The target is a cation-binding protein from Acidiferrobacter, possibly a single domain of it: MTRPQSYGNDSALHDEHPGGPSMNTRLIDGFTRHHRTLDLAFEEARQATGDGDFVRARATFQGFRDAIERHMGAEETWLFPAYEARHGHDNALTSILRKGHRDLRGFFEEIAEALDEGDGDEGAALIDTVGQILHHHDEKEEQEFYPAVATLVDDPAPALTALES

The starting design is a 66-residue minibinder: SEEAIERLIEWFKENKPDIGAEVDSAVEDIKSGNLKGLEEKIAKIKDPPAKYLIKRAAILRAKAEL

Predicted starting complex, target first:
């Protein structure tokens, strides 16, 4: 019985080669796609704020907050601990990412307060500023963290399910 | 809140040093009473995060002095 092997398929991160480490592409793809969904939700809040539509801005920003809290929670419950078990609880990478989560939660509260007050200039400036921070944080996860932790997680299902719960 | 603004500034100093330097320069103008220099810098800034952070830093310093 011959094993199938796709030599020309460069999009496959895991193959059936014996003895090689594998990378959980479902974990990487799932969390990266969720960042894109969050980007769209954040952009809706940005547009509503710029339009002066604070009913829609508050609602869309709250929807974003709910979704990104599930995202950060999934990382904190399932991904950060797996990385920390291998690299120590005080490792630089998850220390930076955990700090980023704490800071972002405070920044989201500032945005929500500005939108609640109907302060469009403050809200727009905060959204623009925090959007750059969020992009930088997500980029570090996609380029450094997800590839690294994907080699450490065998079953991505609990983490992927947490994104939706 | 003052804590949030300080954390935003800290982030830019660590990750976008050019923006952090602009904020530091504006804080020095505030501390030295160089309001004309501060106003001229603000007028030239096009980067929304830098402009926002400088404005918030100026407000915080003005409140501390009153």
């Amino acid at each position: 019985m011959t094993r199938p092997q796709s030599y020309g398929n460069d999009s496959a991160l895991h193959d059936e080669h014996p003895g090689g480490p594998s990378m959980n592409t479902r974990l990487i793809d799932g969390f990266t796609r969720h960042h894109r969904t969050l980007d769209l939700a954040f952009e809706e809040a940005r547009q509503a704020t710029g339009d002066g539509d604070f009913v829609r801005a508050r609602a869309t920003f709250q929807g974003f907050r709910d979704a990104i809290e599930r995202h950060m929670g999934a990382e904190e419950t399932w991904l950060f601990p797996a990385y920390e078990a291998r690299h120590g609880h005080d490792n630089a990478l998850t220390s930076i990412l955990r700090k980023g989560h704490r800071d972002l939660r405070g920044f989201f509260e500032e945005i929500a307060e500005a939108l609640d007050e109907g302060d469009g200039d403050e809200g727009a400036a905060l959204i623009d500023t925090v959007g750059q921070i969020l992009h930088h944080h997500d980029e570090k996860e996609e380029q450094e963290f997800y590839p690294a932790v994907a080699t450490l997680v065998d079953d991505p299902a609990p983490a992927l399910t947490a994104l939706e719960s | 809140s003052e804590e949030a603004i300080e954390r935003l500034i800290e982030w830019f100093k660590e990750n976008k040093p050019d923006i952090g330097a602009e904020v530091d320069s504006a804080v020095e103008d505030i501390k030295s009473g160089n309001l004309k220099g501060l106003e001229e810098k603000i007028a030239k800034i096009k980067d929304p995060p830098a402009k926002y952070l400088i404005k918030r830093a100026a407000i915080l310093r003005a409140k501390a002095e009153l």

The site is a helical surface where the target's hydrophobic Phe107, Leu126 and Ile133 lie among polar residues such as Asp103, Glu110, Glu122 and Thr129. The binder covers it with helices 1 and 4. Below, residues numbered up to 66 are the binder's, and higher numbers are the target's. All structures are predicted, and binding outcomes are computed from them, not measured. Each trial mutates the best design so far, called the template.

What do Glu10Asn and Phe12Tyr do? Glu10 grazes Lys99, while Phe12 rests against Thr129 and Ile133. The modelled interaction gets much weaker, and the binder cannot be placed reliably. An added hydroxyl may suit this partly hydrophobic spot poorly, though either mutation could be responsible.

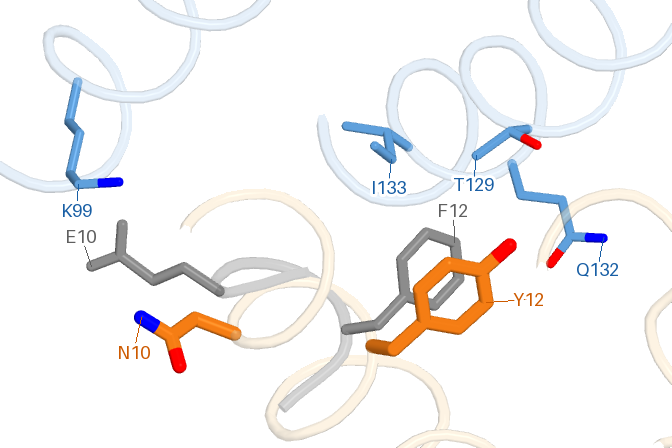
Phe12Tyr and Glu10Asn overlaid on the template's pose near Lys99, Thr129 and Ile133, with old side chains gray, new ones orange and target residues blue. Here and below, any dashes link polar atoms that lie close in one sampled model; the text goes by what most predictions agree on, which may be fewer bonds.

How do Leu8Met and Lys16Glu fare? Leu8 sits against Phe107, and Lys16, in a loop, only brushes Gln132. Predicted affinity increases, making this the template. Met8 reaches Leu126 as well as Phe107, while Glu16 has no lasting contact. The longer, flexible methionine plausibly bridges the hydrophobic patch better, though it is not tested alone.

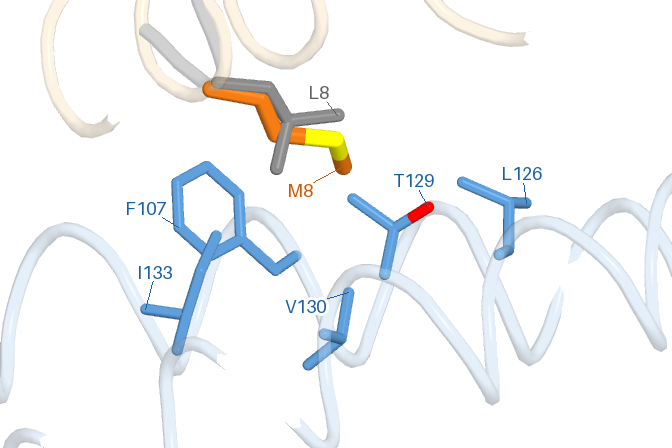
Leu8Met beside Phe107 and Leu126.

What follows from Ala4Val, Glu14Lys and Tyr52Phe? Ala4 touches Glu110, Glu14 skims Lys99, and Tyr52 lies on Glu122, Ala125 and Leu126, hydrogen-bonding to Glu122. The variant underperforms in silico. Val4 adds contact with Phe107, but Phe52 lacks the hydrogen bond and Lys14 loses touch with the target. The missing hydroxyl, or a positive charge near Lys99, may outweigh the extra packing.

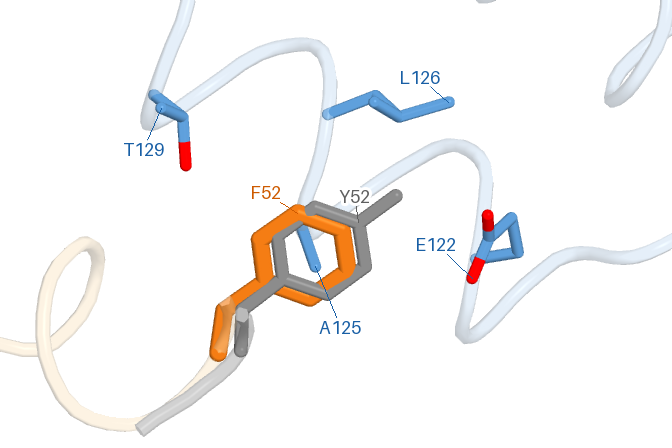
Tyr52Phe with Glu122, Ala125 and Leu126.

What about Arg7Ile with Asn15Asp? Arg7 forms a salt bridge with Asp103 and leans on Phe107, though it lies near the like-charged Lys99. Asn15 touches His136. The pair is predicted to be very damaging, leaving no dependable binding geometry. Isoleucine cannot form the salt bridge, a likely cost, and Asp15 may contribute.

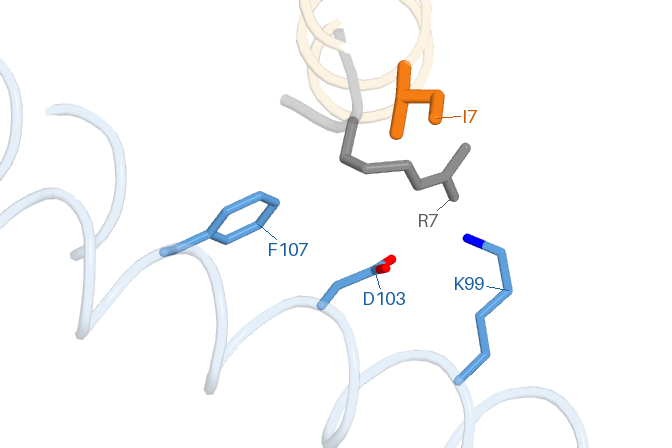
Arg7Ile superimposed on the template's pose near Asp103 and Phe107.

How does the binder respond to Met8Ile, Phe12Tyr and Pro49Ala? Met8 covers Phe107 and Leu126, Phe12 covers Thr129 and Ile133, and Pro49 meets Thr129. Predicted affinity decreases sharply, and the binder's position becomes uncertain. Tyr12 now features in two poor variants, which casts suspicion on it, but the branched Ile8 could also fit badly.

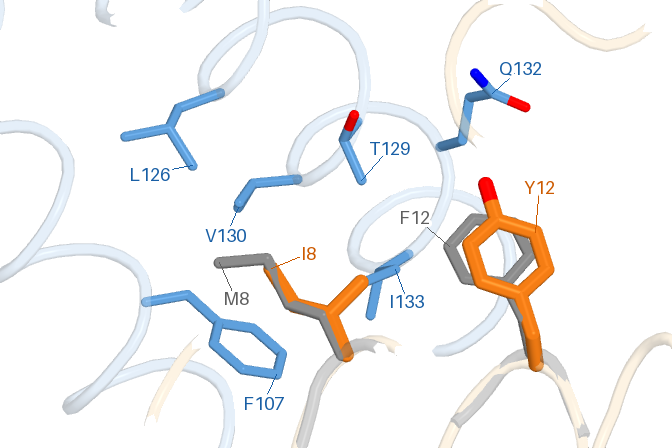
Met8Ile and Phe12Tyr facing Phe107, Leu126, Thr129 and Ile133.

What happens with Met8Thr and Phe12Leu? The old side chains together span Phe107, Leu126, Thr129 and Ile133. The change is expected to hurt badly, and no convincing complex emerges. Both replacements are smaller and threonine is polar, so the hydrophobic patch is probably less well covered.

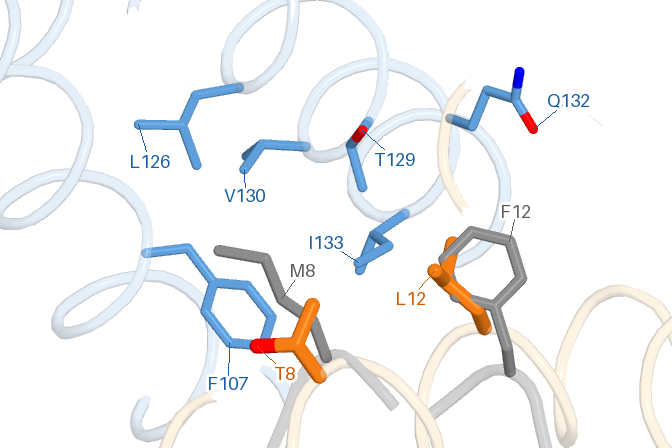
Met8Thr and Phe12Leu overlaid on the template's pose by Phe107, Leu126 and Ile133.

What is the effect of Ser1Asn and Arg7Lys? Ser1 makes a backbone hydrogen bond to Glu110, and Arg7 engages Asp103 and Phe107. The pair is predicted to be tolerated, with little change, so the template stays. Asn1 keeps the hydrogen bond and Lys7 keeps both partners, suggesting that either long, positive side chain can serve at position 7.

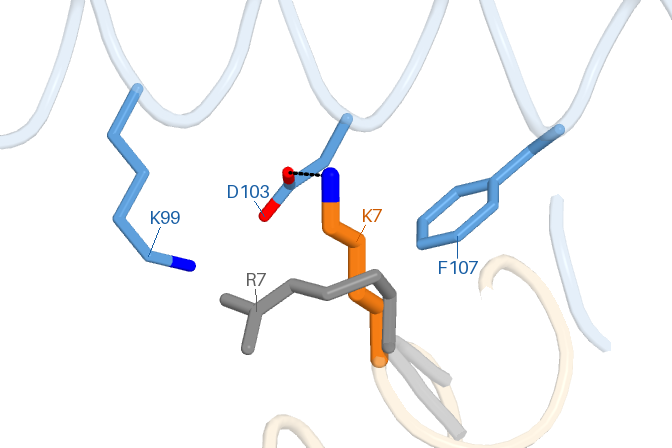
Arg7Lys next to Lys99, Asp103 and Phe107.

Where do Ala4Phe, Phe12Trp and Tyr52Leu lead? Ala4 meets Glu110, Phe12 meets Thr129 and Ile133, and Tyr52 anchors on Glu122, Ala125 and Leu126. The modelled interaction gets far weaker, with no trustworthy placement. The larger side chains may crowd helix 1 against the target, while leucine gives up tyrosine's ring and hydroxyl.

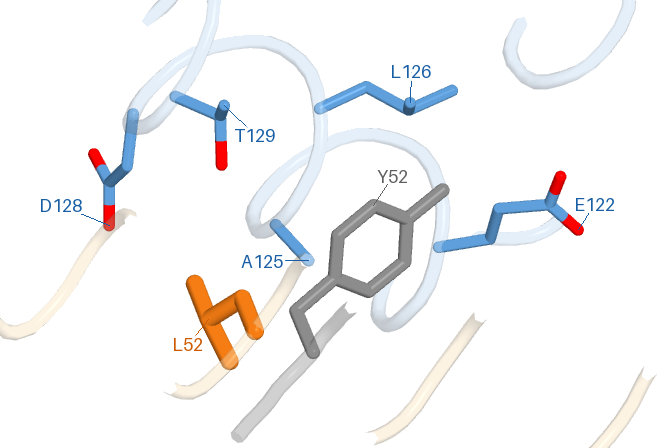
Tyr52Leu with Glu122, Leu126, Asp128 and Thr129.

And Ala4His, Arg7His and Tyr52Gln? These replace contacts with Glu110, with Asp103 and Phe107, and with the surface around Glu122, respectively. The variant greatly underperforms in silico, and its docking is uncertain. Histidine is shorter than arginine and mostly neutral, and glutamine has no aromatic face, so several contacts may suffer together.

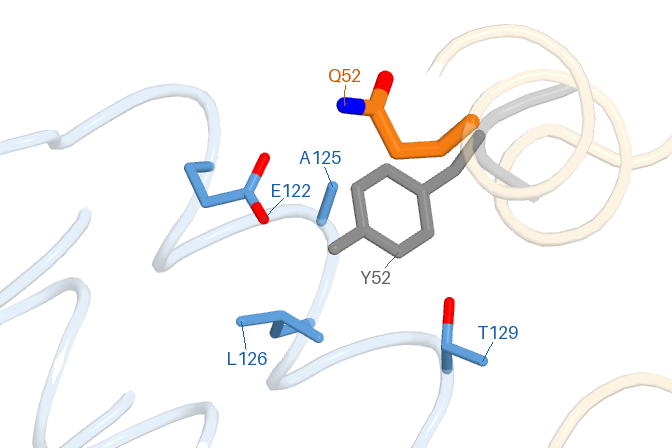
Tyr52Gln superimposed on the template's pose near Glu122, Ala125 and Leu126.

What do Ala4Ile and Pro49Ala bring? Ala4 touches only Glu110, and Pro49 touches Thr129. This variant outperforms the template in silico and replaces it. Ile4 spreads across Gly106, Phe107 and Glu110, while Ala49 retains Thr129. Glycine has no side chain, so it probably leaves a hollow that isoleucine fills, although Ala49 may share the credit.

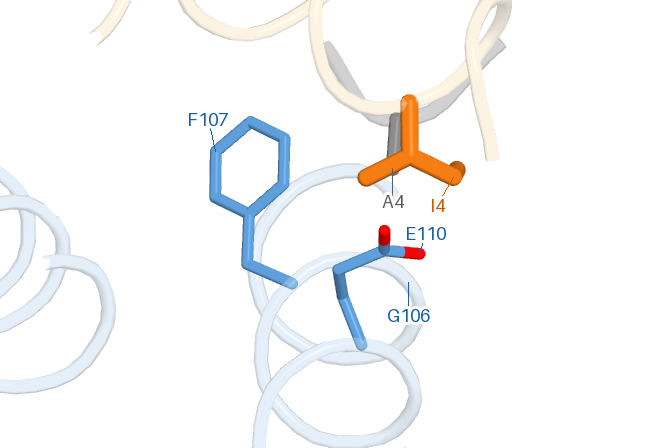
Ala4Ile against Gly106, Phe107 and Glu110.

What comes of Arg7Ala with Tyr52Leu? Arg7 pairs with Asp103 and touches Phe107, while Tyr52 hydrogen-bonds to Glu122 and covers Ala125 and Leu126. Predicted affinity decreases steeply. The binder shifts: Ala7 keeps only Phe107, Leu52 moves to Asp128, and Ser1 loses its bond to Glu110. Removing a polar anchor from each helix probably lets it slide.

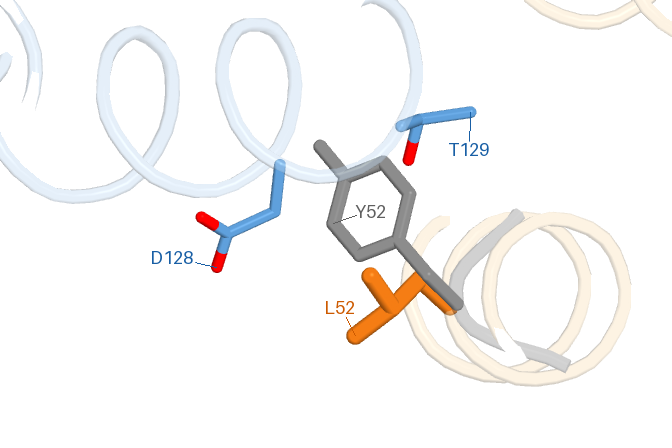
Tyr52Leu near Asp128 and Thr129, with the old binder overlaid on the new pose.

How do Ser1Ile, Ile4Asp and Trp11Arg turn out? Ser1 bonds to Glu110, Ile4 covers Gly106, Phe107 and Glu110, and Trp11 lies against Ile133 and His136. They are predicted to be highly damaging, and the model finds no reliable arrangement. Two hydrophobic contacts become charged, and Asp4 would probably be repelled by Glu110.

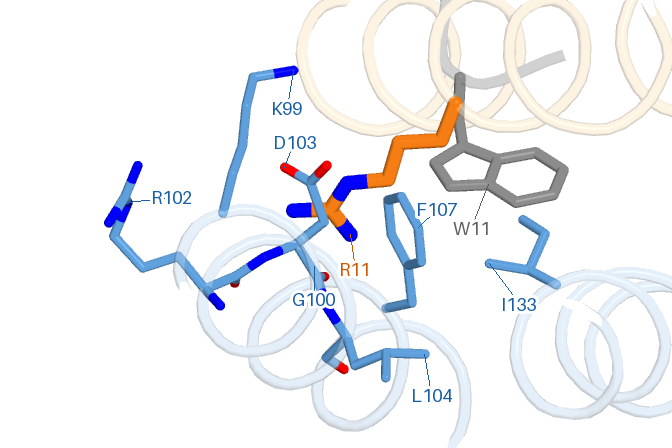
Trp11Arg overlaid on the template's pose near Asp103, Phe107 and Ile133.

What about Met8Phe, Glu16Val and Tyr52Met? Met8 now touches Phe107, Glu110 and Leu126, Glu16 grazes His136, and Tyr52 holds Glu122, Ala125 and Leu126. The modelled interaction gets much weaker. Phe8 extends to Thr129, Val130 and Ile133, and Val16 settles on His136, but Met52 only skims Asp128 and Thr129. Ser1 also loses its hydrogen bond, and Ile4 leaves Gly106. The bulky ring may gain its contacts by displacing others, or losing Tyr52 may be the main cost.

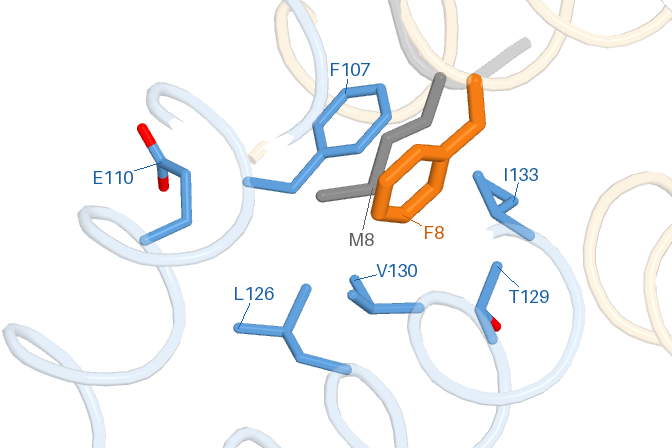
Met8Phe among Phe107, Leu126, Val130 and Ile133.

What results from Ile45Thr, Lys55Arg and Arg56Met? Ile45 and Lys55 have no lasting target contact, while Arg56 forms a salt bridge with Glu122. The set is expected to help and becomes the template. Arg55 takes over the salt bridge, Met56 rests against Glu122, and Tyr52 gains Thr129, while Thr45 stays off the target. Position 55 may offer a better approach to the carboxylate, but no mutation here is isolated.

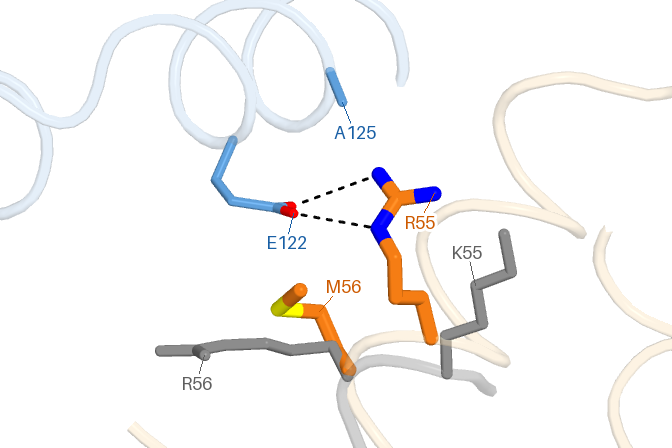
Arg56Met and Lys55Arg beside Glu122 and Ala125.

How do Ile4Leu and Arg7Glu compare? Ile4 lies over Gly106, Phe107 and Glu110, and Arg7 engages Asp103 and Phe107. The pair falls far behind in silico, without a credible bound position. Glu7 would face the negative Asp103, a likelier cause than the conservative change at position 4.

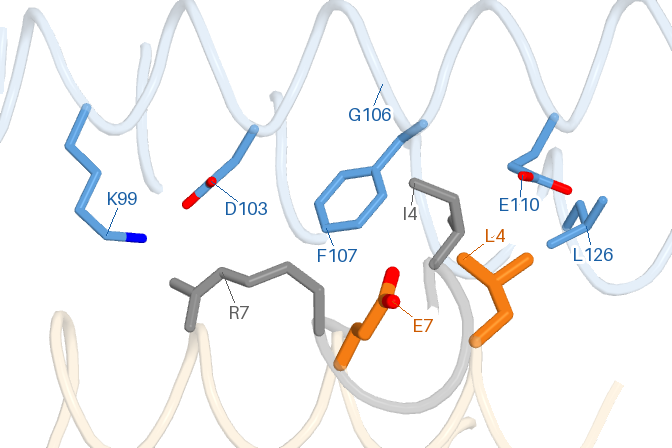
Ile4Leu and Arg7Glu with Asp103, Gly106, Phe107 and Glu110.

What do Glu16Leu and Ile19Met change? Glu16 only brushes His136, and Ile19, in helix 2, only brushes Gln132. Predicted affinity decreases greatly. Leu16 rests on His136, and Met19 has no persistent contact. These small differences do not explain the loss.

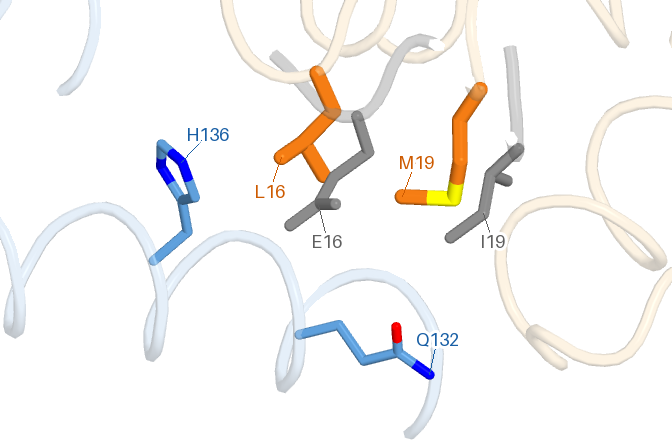
Glu16Leu and Ile19Met near Gln132 and His136.

What happens with Ile4Ala and Glu14Asp? Ile4 spans Gly106, Phe107 and Glu110, and Glu14 now forms a salt bridge with Lys99. The pair is expected to hurt considerably. Asp14 keeps the bridge, but Ala4 reaches only Glu110, and Arg7 lies less snugly against Asp103. This supports the inference that position 4 needs some hydrophobic bulk.

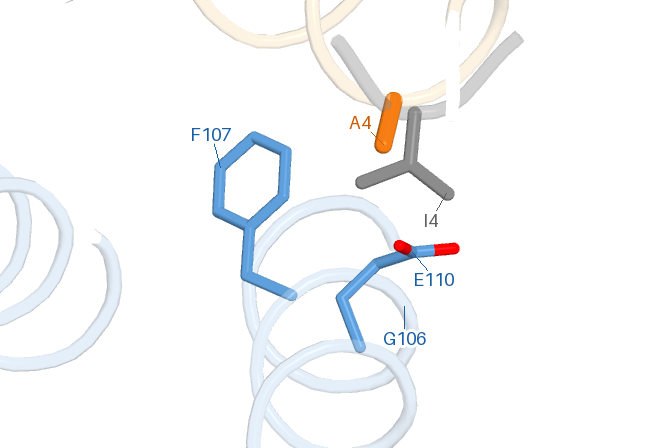
Ile4Ala opposite Gly106, Phe107 and Glu110.

The best design carries Ala4Ile, Leu8Met, Lys16Glu, Ile45Thr, Pro49Ala, Lys55Arg and Arg56Met. Its interface is confidently modelled, and its predicted binding is far stronger than the starting design's.

Its sequence is: SEEIIERMIEWFKENEPDIGAEVDSAVEDIKSGNLKGLEEKIAKTKDPAAKYLIRMAAILRAKAEL

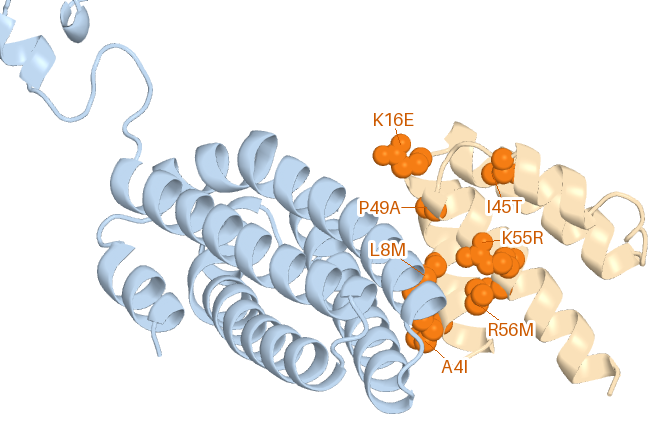
The final complex, with the target pale blue, the binder pale orange and side chains that differ from the start as orange spheres.

The predictions favor a hydrophobic strip on binder helix 1: isoleucine at 4 over Gly106 and Phe107, methionine at 8 on Phe107 and Leu126, tryptophan at 11 on Ile133 and His136, and phenylalanine at 12 on Thr129 and Ile133. Around it they favor complementary charges, with arginine or lysine at 7 for Asp103 and glutamate at 14 for Lys99. On helix 4, they favor tyrosine at 52 over Ala125, Leu126 and Thr129, with Arg55 and Met56 meeting Glu122.

Because every trial combines mutations, the cautions are inferences too. The predictions argue against shrinking or charging the hydrophobic strip, forcing larger rings into it, removing the positive charge at 7, and replacing Phe12 or Tyr52.